Substitutions in a nanobody against a putative Se/S carrier protein

The target is a putative Se/S carrier protein-like domain-containing protein from Erysipelotrichales.

Target sequence: MNKEEVLIITFKSIQDVLDLESKTKNGRMIPVPSCVKAGCGMCFMSKDLDEEKWKIFLKEQNVLYEDIVRVNF

Starting nanobody, numbered sequentially rather than by an antibody scheme: EVQLVESGGGVVQPGRSLRLSCAASGFTYDDYEDHWVRQAPGKGLEWIGNIRSDGSTYYNPSLKSLVTISRDDSTNTLYLQMNSLRAEDTAIYYCARVEYDYSDDSFSVYWGKGTLVTVSS

Folding the sequences together gives this model.
């Protein structure tokens, strides 16, 4: 099976993950994989790997996040 | 072929308990985590908790006193015990498995189709 790189955004609160999910269709919520630091059990996964674009979007939308990491999926 | 199938949903009265099941088949990796997640009508997903392959559990702090996650390894079945059910617990309940492939530091996520729980008098 071919693996692909994805971007994971982590959060300290489930409410913040839900906030992001309500503001974009460019990804989906998933359970936090153990290879990623967990705060609330859910995170946001996207195939859009542009971390700086995500940081700008998250700031503009007032979405609080913990970290942004790249992982293989 | 991997598969997760939830069961045990239905209509229950407030204050009652309910146990949901999630049967897993076709999985080959030994390092994984199983999760319960729910979605109330018109709402987003809410993480309930997980159980790791070693049996350790972690719960959403807001739900910790109301739920218990367990697994029967002989039947490869994941369980969610819910107590003191309220109308706000009405949701579709999903199980998910996260599998790890350490040969390339990757993971995969598999979802069940969900089982509906309706808490109504």
């Amino acid at each position: 099976m071919n693996k692909e790189e994805v971007l994971i955004i982590t959060f300290k609160s489930i409410q913040d993950v839900l906030d992001l999910e309500s503001k974009t269709k460019n990804g989906r919520m998933i359970p936090v994989p153990s290879c990623v630091k967990a705060g609330c059990g859910m995170c946001f996964m996207s195939k859009d790997l542009d971390e700086e674009k995500w940081k700008i979007f998250l700031k503009e939308q007032n979405v609080l996040y913990e970290d942004i990491v790249r992982v293989n999926f | 072929e991997v598969q997760l199938v939830e069961s045990g949903g239905g209509v229950v009265q407030p204050g009652r308990s309910l146990r949901l099941s999630c049967a897993a088949s076709g999985f080959t990796y030994d390092d994984y985590e199983d999760h319960w997640v729910r979605q109330a009508p018109g709402k987003g997903l809410e993480w309930i908790g997980n159980i790791r392959s070693d049996g350790s559990t972690y719960y959403n702090p807001s739900l910790k006193s109301l739920v218990t996650i367990s697994r029967d390894d002989s039947t490869n079945t994941l369980y969610l015990q819910m107590n003191s059910l309220r109308a706000e617990d009405t949701a579709i309940y999903y199980c998910a498995r996260v599998e790890y492939d350490y040969s390339d530091d990757s993971f995969s996520v598999y979802w069940g189709k969900g089982t509906l729980v309706t808490v109504s008098s």

All structures and binding outcomes here are computed predictions, not experimental measurements.

Is a variant with V to I at position 98 and D to A at position 105 worth ordering? In the binder's CDR3, V98 rests against target P31 and P33, while D105 grazes target N72. Predicted binding improves, so this becomes the current lead. I98 meets the same prolines, and A105 still grazes N72. Elsewhere, binder L45, Y58 and Y100 gain contacts with target M42, G39 and C35, respectively, although Y100 loses a hydrogen bond to target S34. The larger isoleucine may fit the proline rings more snugly, but neither substitution is tested alone.

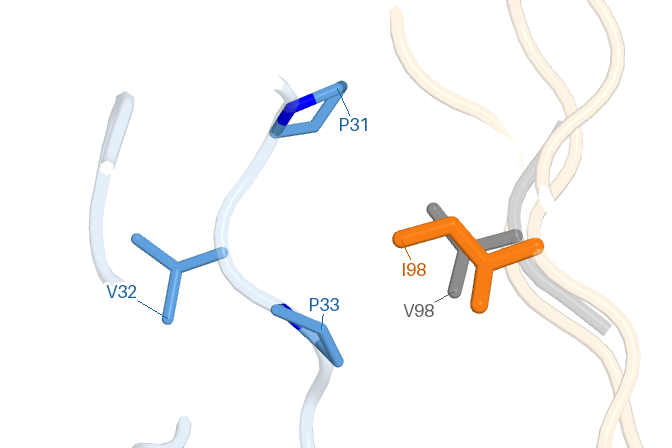
V to I at position 98 beside target P31, V32 and P33, with the old side chain gray, the new one orange and target residues blue. These views use one predicted model apiece and draw its polar contacts as dashes; the text goes by what most predictions agree on, which may be fewer bonds.

Is there a penalty for Y to Q at position 58 with F to H at position 107? Y58, in CDR2, touches target G39. F107, in CDR3, lies against target I30, P33, M45, V71, N72 and F73, and shares a backbone hydrogen bond with N72. Yes, a large penalty is predicted, and the current lead stays. No reliable bound arrangement emerges. Histidine is probably too polar for this mostly hydrophobic patch, though position 58 may contribute.

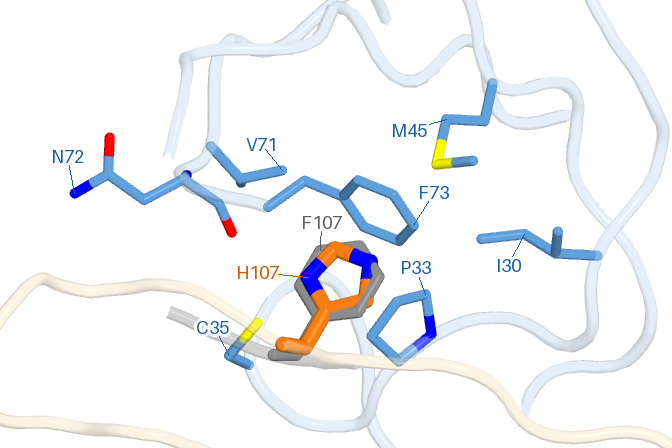
F to H at position 107, overlaid on the earlier pose, among target I30, P33, M45, V71 and F73.

Would D to K at position 104 with S to T at position 106 be a gain or a loss? In CDR3, the backbone of D104 hydrogen-bonds to target N72, and S106 touches target K3 and N72. A predicted loss, so both are dropped. The variant cannot be placed with confidence, leaving the cause uncertain. Threonine's extra methyl group might crowd the loop where it runs alongside the target.

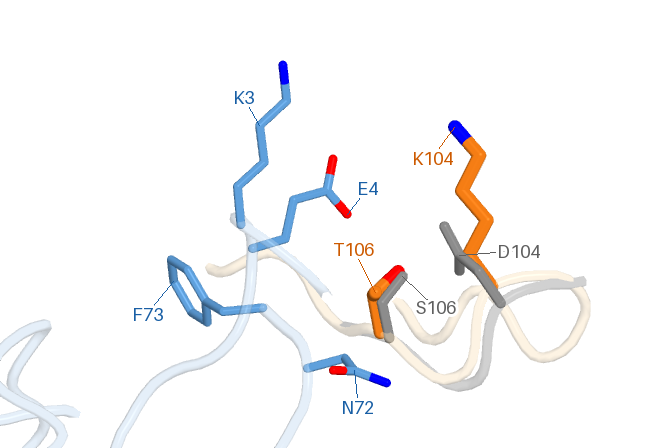
D to K at position 104 and S to T at position 106, near target K3 and N72.

Does E to L at position 33 with Y to N at position 58 strengthen binding? Binder E33, in CDR1, hydrogen-bonds to both the backbone and side chain of target S34, while Y58 touches target G39. No, predicted binding gets much weaker, and the current lead stands. The modelled complex is unreliable, but leucine's side chain cannot form hydrogen bonds, which makes position 33 the likelier cause.

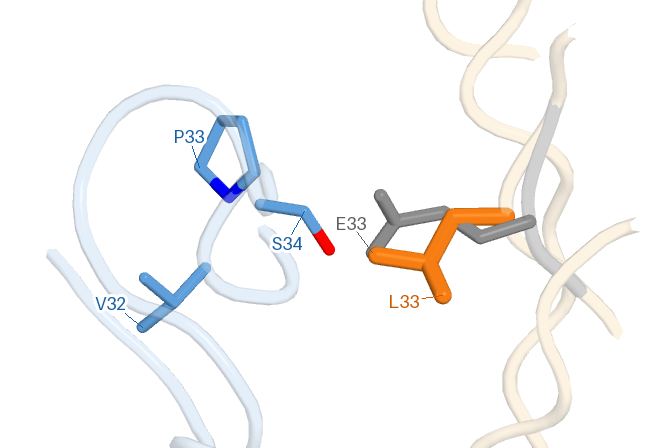
E to L at position 33, overlaid on the earlier pose, beside target V32, P33 and S34.

Would E to N at position 33 with S to N at position 108 bind better or worse than the current lead? E33 hydrogen-bonds to target S34, and S108, in CDR3, only brushes target K3 and F73. Far worse, by prediction, so the pair is discarded. No dependable pose is found. Asparagine is polar, but may lack the reach or charge that glutamate offers S34. Position 108 could share the blame.

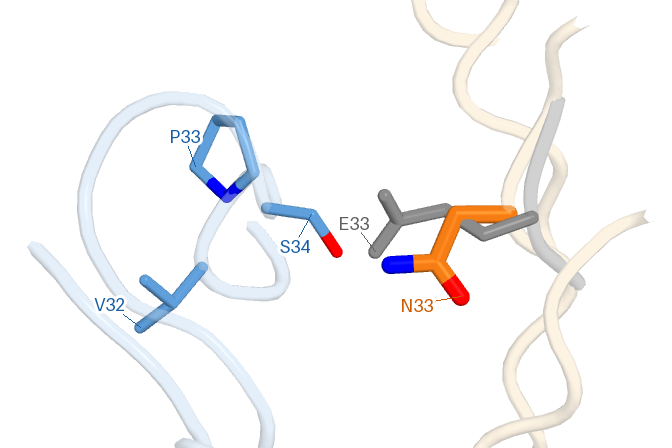
E to N at position 33, overlaid on the earlier pose, beside target V32, P33 and S34.

Is there any cost to Y to V at position 58 with F to H at position 107? Y58 touches target G39, and F107 covers the patch around target I30, V71 and F73. Yes, the predicted cost is heavy, and neither is kept. The binding geometry is again unresolved. Two large losses sharing H107 suggest that this patch needs a nonpolar ring, although position 58 changes both times.

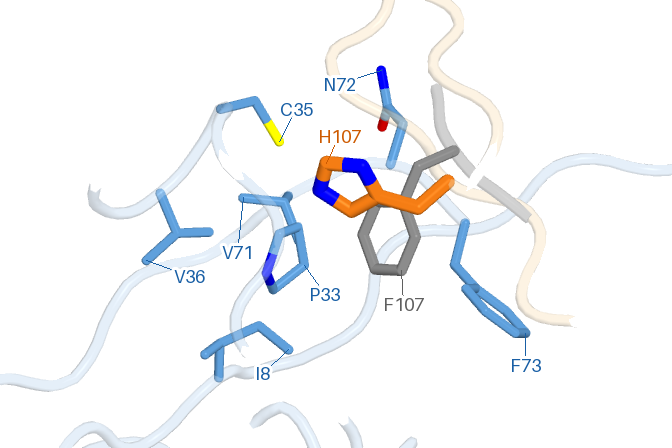
F to H at position 107, overlaid on the earlier pose, near target I8, P33, V71 and F73.

Is H to M at position 35 with I to L at position 98 a gain or a loss? Binder H35, in CDR1, leans on target P31, and I98 meets target P31 and P33. A large predicted loss, leaving the current lead in place. The variant has no convincing placement. Both new residues are hydrophobic, so side-chain shape may matter around these prolines, but the two effects cannot be separated.

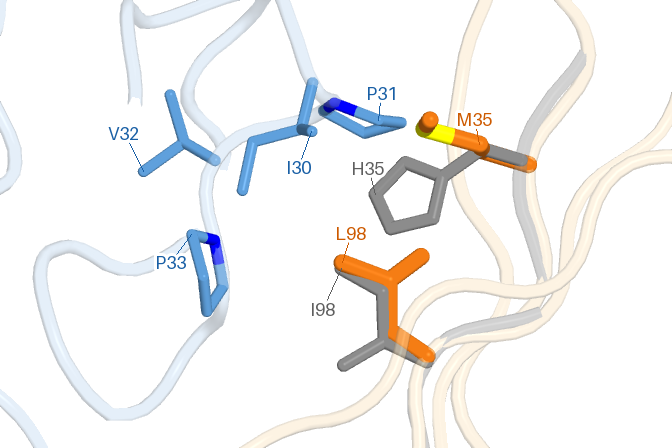
H to M at position 35 and I to L at position 98, overlaid on the earlier pose, near target P31 and P33.

Does R to L at position 52 with Y to L at position 58 tighten binding? In CDR2, R52 skims target S34 and Y58 touches target G39. No, predicted binding stays about the same, and the current lead is retained. L52 makes no lasting contact, while L58 touches target G39 and C40. Neither original side chain seems essential, unless the two effects cancel.

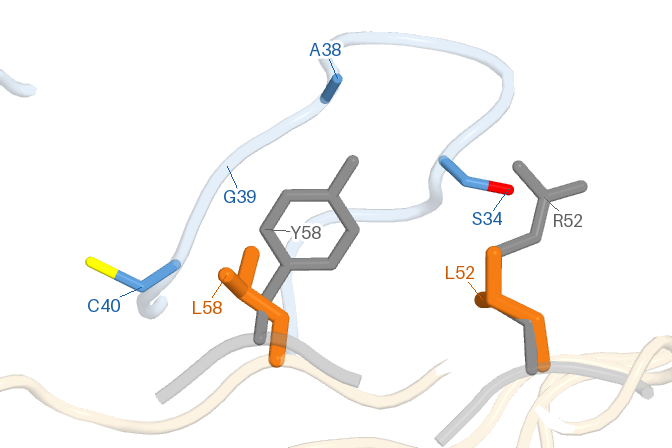
R to L at position 52 and Y to L at position 58, with target S34, G39 and C40.

Should one order D to K at position 104 with A to G at position 105? D104 bonds through its backbone to target N72, which A105 only grazes. Binding is predicted to drop, so the variant is set aside. Its pose is too uncertain to interpret. Glycine may loosen the loop, and lysine at 104 now appears in two losses, but neither is isolated.

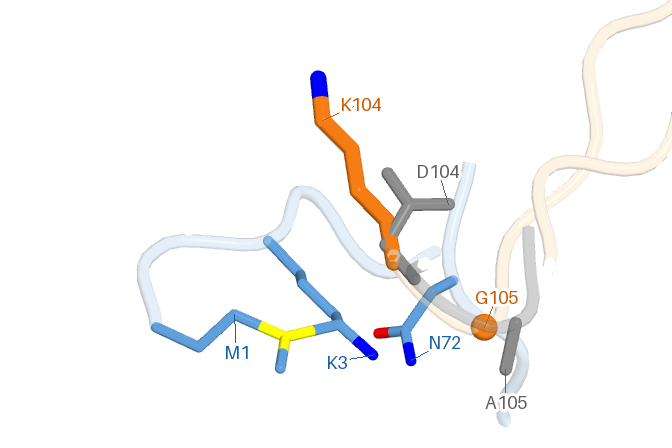
D to K at position 104 and A to G at position 105, with target M1, K3 and N72.

Does E to D at position 33 with A to G at position 105 carry a penalty? E33 hydrogen-bonds to target S34, and A105 lies at the edge of target N72. Yes, a penalty is predicted, and the current lead stays. No trustworthy complex results. Aspartate keeps the charge but is one carbon shorter, so it may reach S34 poorly. Glycine's flexibility is another possible cause.

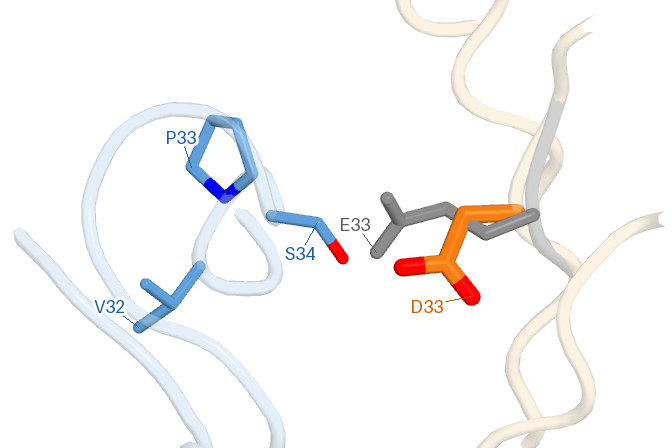
E to D at position 33, overlaid on the earlier pose, beside target V32, P33 and S34.

Would Y to F at position 100 with Y to D at position 102 be a gain or a loss? In CDR3, Y100 lies against target P33, S34 and C35 and hydrogen-bonds to the S34 backbone. Y102 has no consistent target contact. A predicted gain, and both enter the current lead. F100 keeps target P33 and C35 without the hydrogen bond, and D102 remains unengaged. Target K3 gains a salt bridge from binder D101 and a hydrogen bond from binder S106, while binder Y58 leaves target G39. The ring at 100 seems to matter more than its hydroxyl, though either substitution could drive the gain.

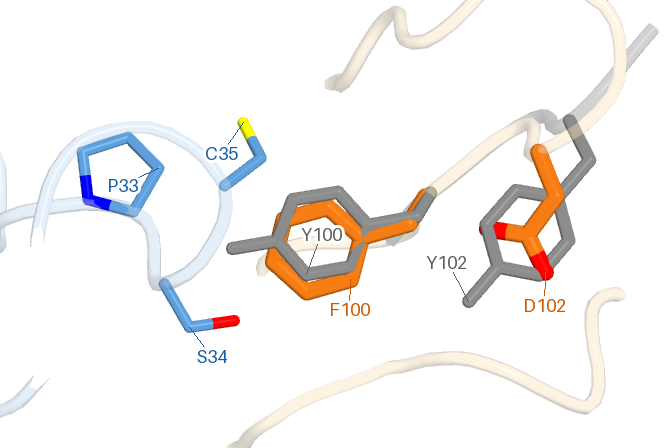
Y to F at position 100 and Y to D at position 102, with target P33, S34 and C35.

Does A to T at position 105 strengthen binding? A105 makes only glancing contact with target N72. No, predicted binding weakens, so alanine stays. T105 touches N72 just as lightly. Binder F100 gains contact with target S34, but binder D104 loses its packing and salt bridge with target K3 and its backbone hydrogen bond to target N72. The branched threonine probably shifts the loop at its neighbor's expense.

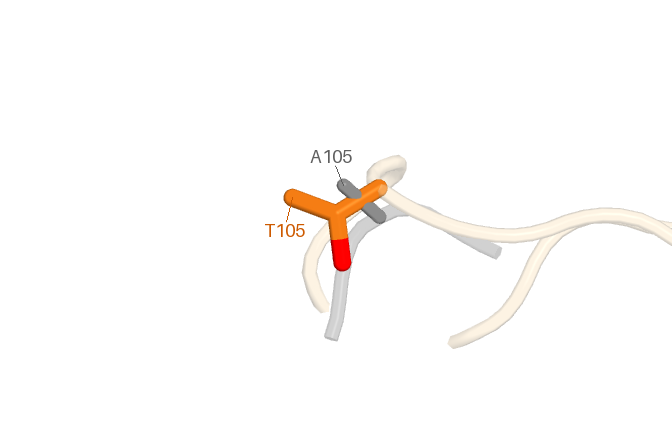
A to T at position 105, with no target residue close enough to be drawn.

Is D to R at position 104 with V to L at position 109 a better or worse choice to order? D104 holds target K3 through packing and a salt bridge, and its backbone bonds to target N72. V109, also in CDR3, touches target F73. Better, as predicted binding improves, and this becomes the current lead. R104 trades those contacts for a hydrogen bond to target S34, and L109 reaches target I30 and P31 as well as F73. Binder F100 gains target S34, while binder D101 and S106 lose their polar links to target K3. Wider hydrophobic coverage and the new hydrogen bond may together outweigh those losses.

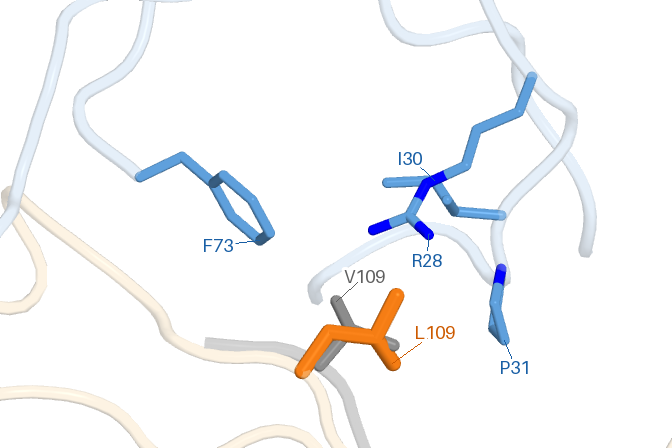
V to L at position 109, among target R28, I30, P31 and F73.

Is there any penalty from Y to N at position 58 alone? In the current lead, Y58 no longer touches the target consistently. None; the prediction is a bonus, and N58 is carried forward. It makes no steady contact either, so the contacts do not explain the gain. The result does support leucine at 33 as the cause of the earlier loss involving N58, although the binder has changed since.

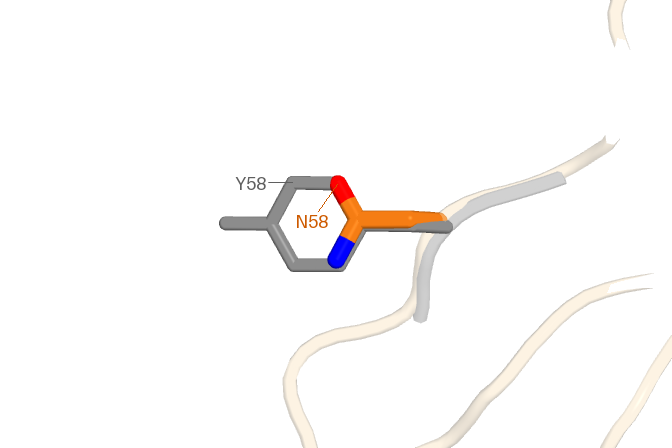
Y to N at position 58, with no target residue close enough to be drawn.

Would F to W at position 100 with L to E at position 109 help or hurt? F100 covers target P33, S34 and C35, and L109 covers target I30, P31 and F73. A large loss is predicted, and neither is adopted. The variant finds no well-defined pose. Burying glutamate against nonpolar residues is likely costly, and tryptophan may also be too bulky.

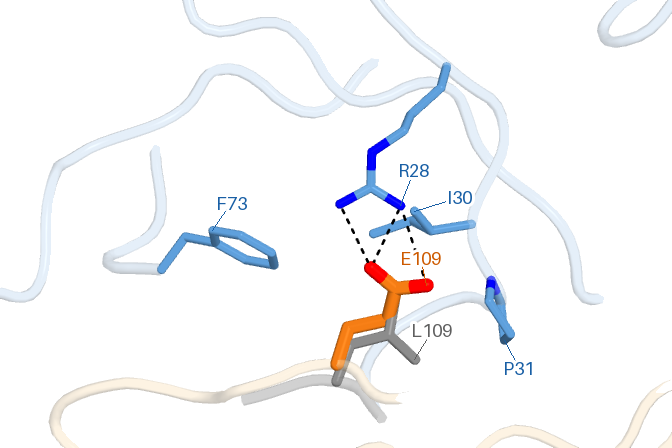
L to E at position 109, among target R28, I30, P31 and F73.

Does S to I at position 106 with L to Q at position 109 strengthen binding? S106 sits against target K3 and N72, and L109 against target I30, P31 and F73. No, computed binding is far weaker, and the current lead stands. The bound arrangement is uncertain. Glutamine is uncharged, so polarity alone may be unwelcome at 109, while isoleucine, like threonine before it, may crowd position 106.

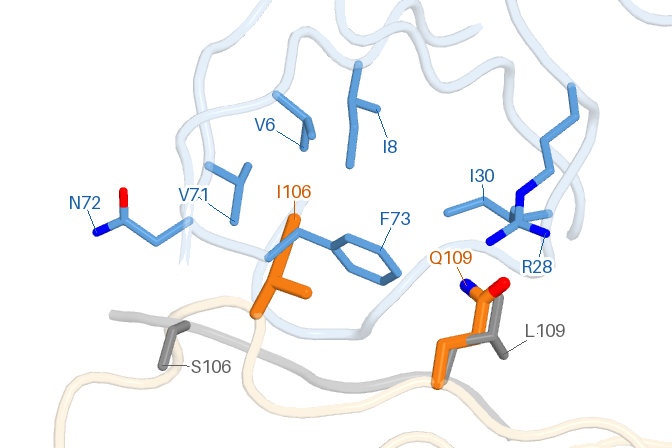
S to I at position 106 and L to Q at position 109, overlaid on the earlier pose, near target I30, N72 and F73.

The best design overall carries N58, I98, F100, D102, R104, A105 and L109. It is predicted to bind far better than the starting nanobody, with moderate confidence in the modelled interface.

Its sequence: EVQLVESGGGVVQPGRSLRLSCAASGFTYDDYEDHWVRQAPGKGLEWIGNIRSDGSTNYNPSLKSLVTISRDDSTNTLYLQMNSLRAEDTAIYYCARIEFDDSRASFSLYWGKGTLVTVSS

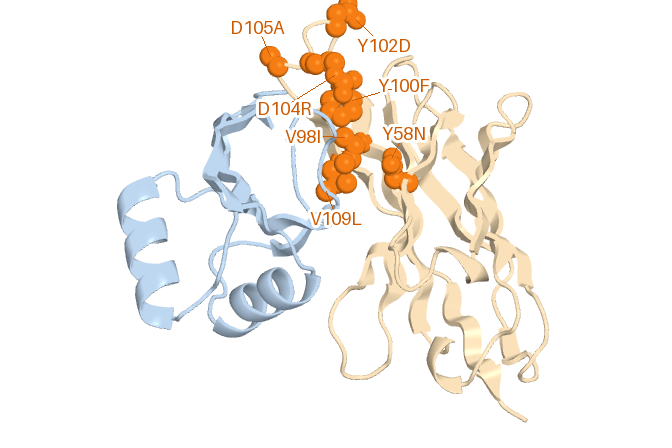
The whole final complex, with the target pale blue, the binder pale orange and side chains that differ from the start as orange spheres.

The predictions favor a binder that covers target I30, P31, P33, V71 and F73 with well-fitted nonpolar side chains: isoleucine at 98, phenylalanine at 100 and 107, and leucine at 109. Binder H35 and W111 add packing against target P31, and framework L45 and W47 meet target M42. The favored polar anchors are glutamate at 33, joined by R104 in hydrogen-bonding to target S34, and the backbone bond between binder F107 and target N72. Salt bridges to target K3 appear dispensable.

They also favor alanine at 105, serine at 106 and, for unclear reasons, asparagine at 58. They argue against threonine at 105 and, on the weaker evidence of paired substitutions, against polar residues at 107 or 109, shorter or nonpolar residues at 33, methionine at 35 with leucine at 98, tryptophan at 100, lysine at 104, glycine at 105 and branched side chains at 106.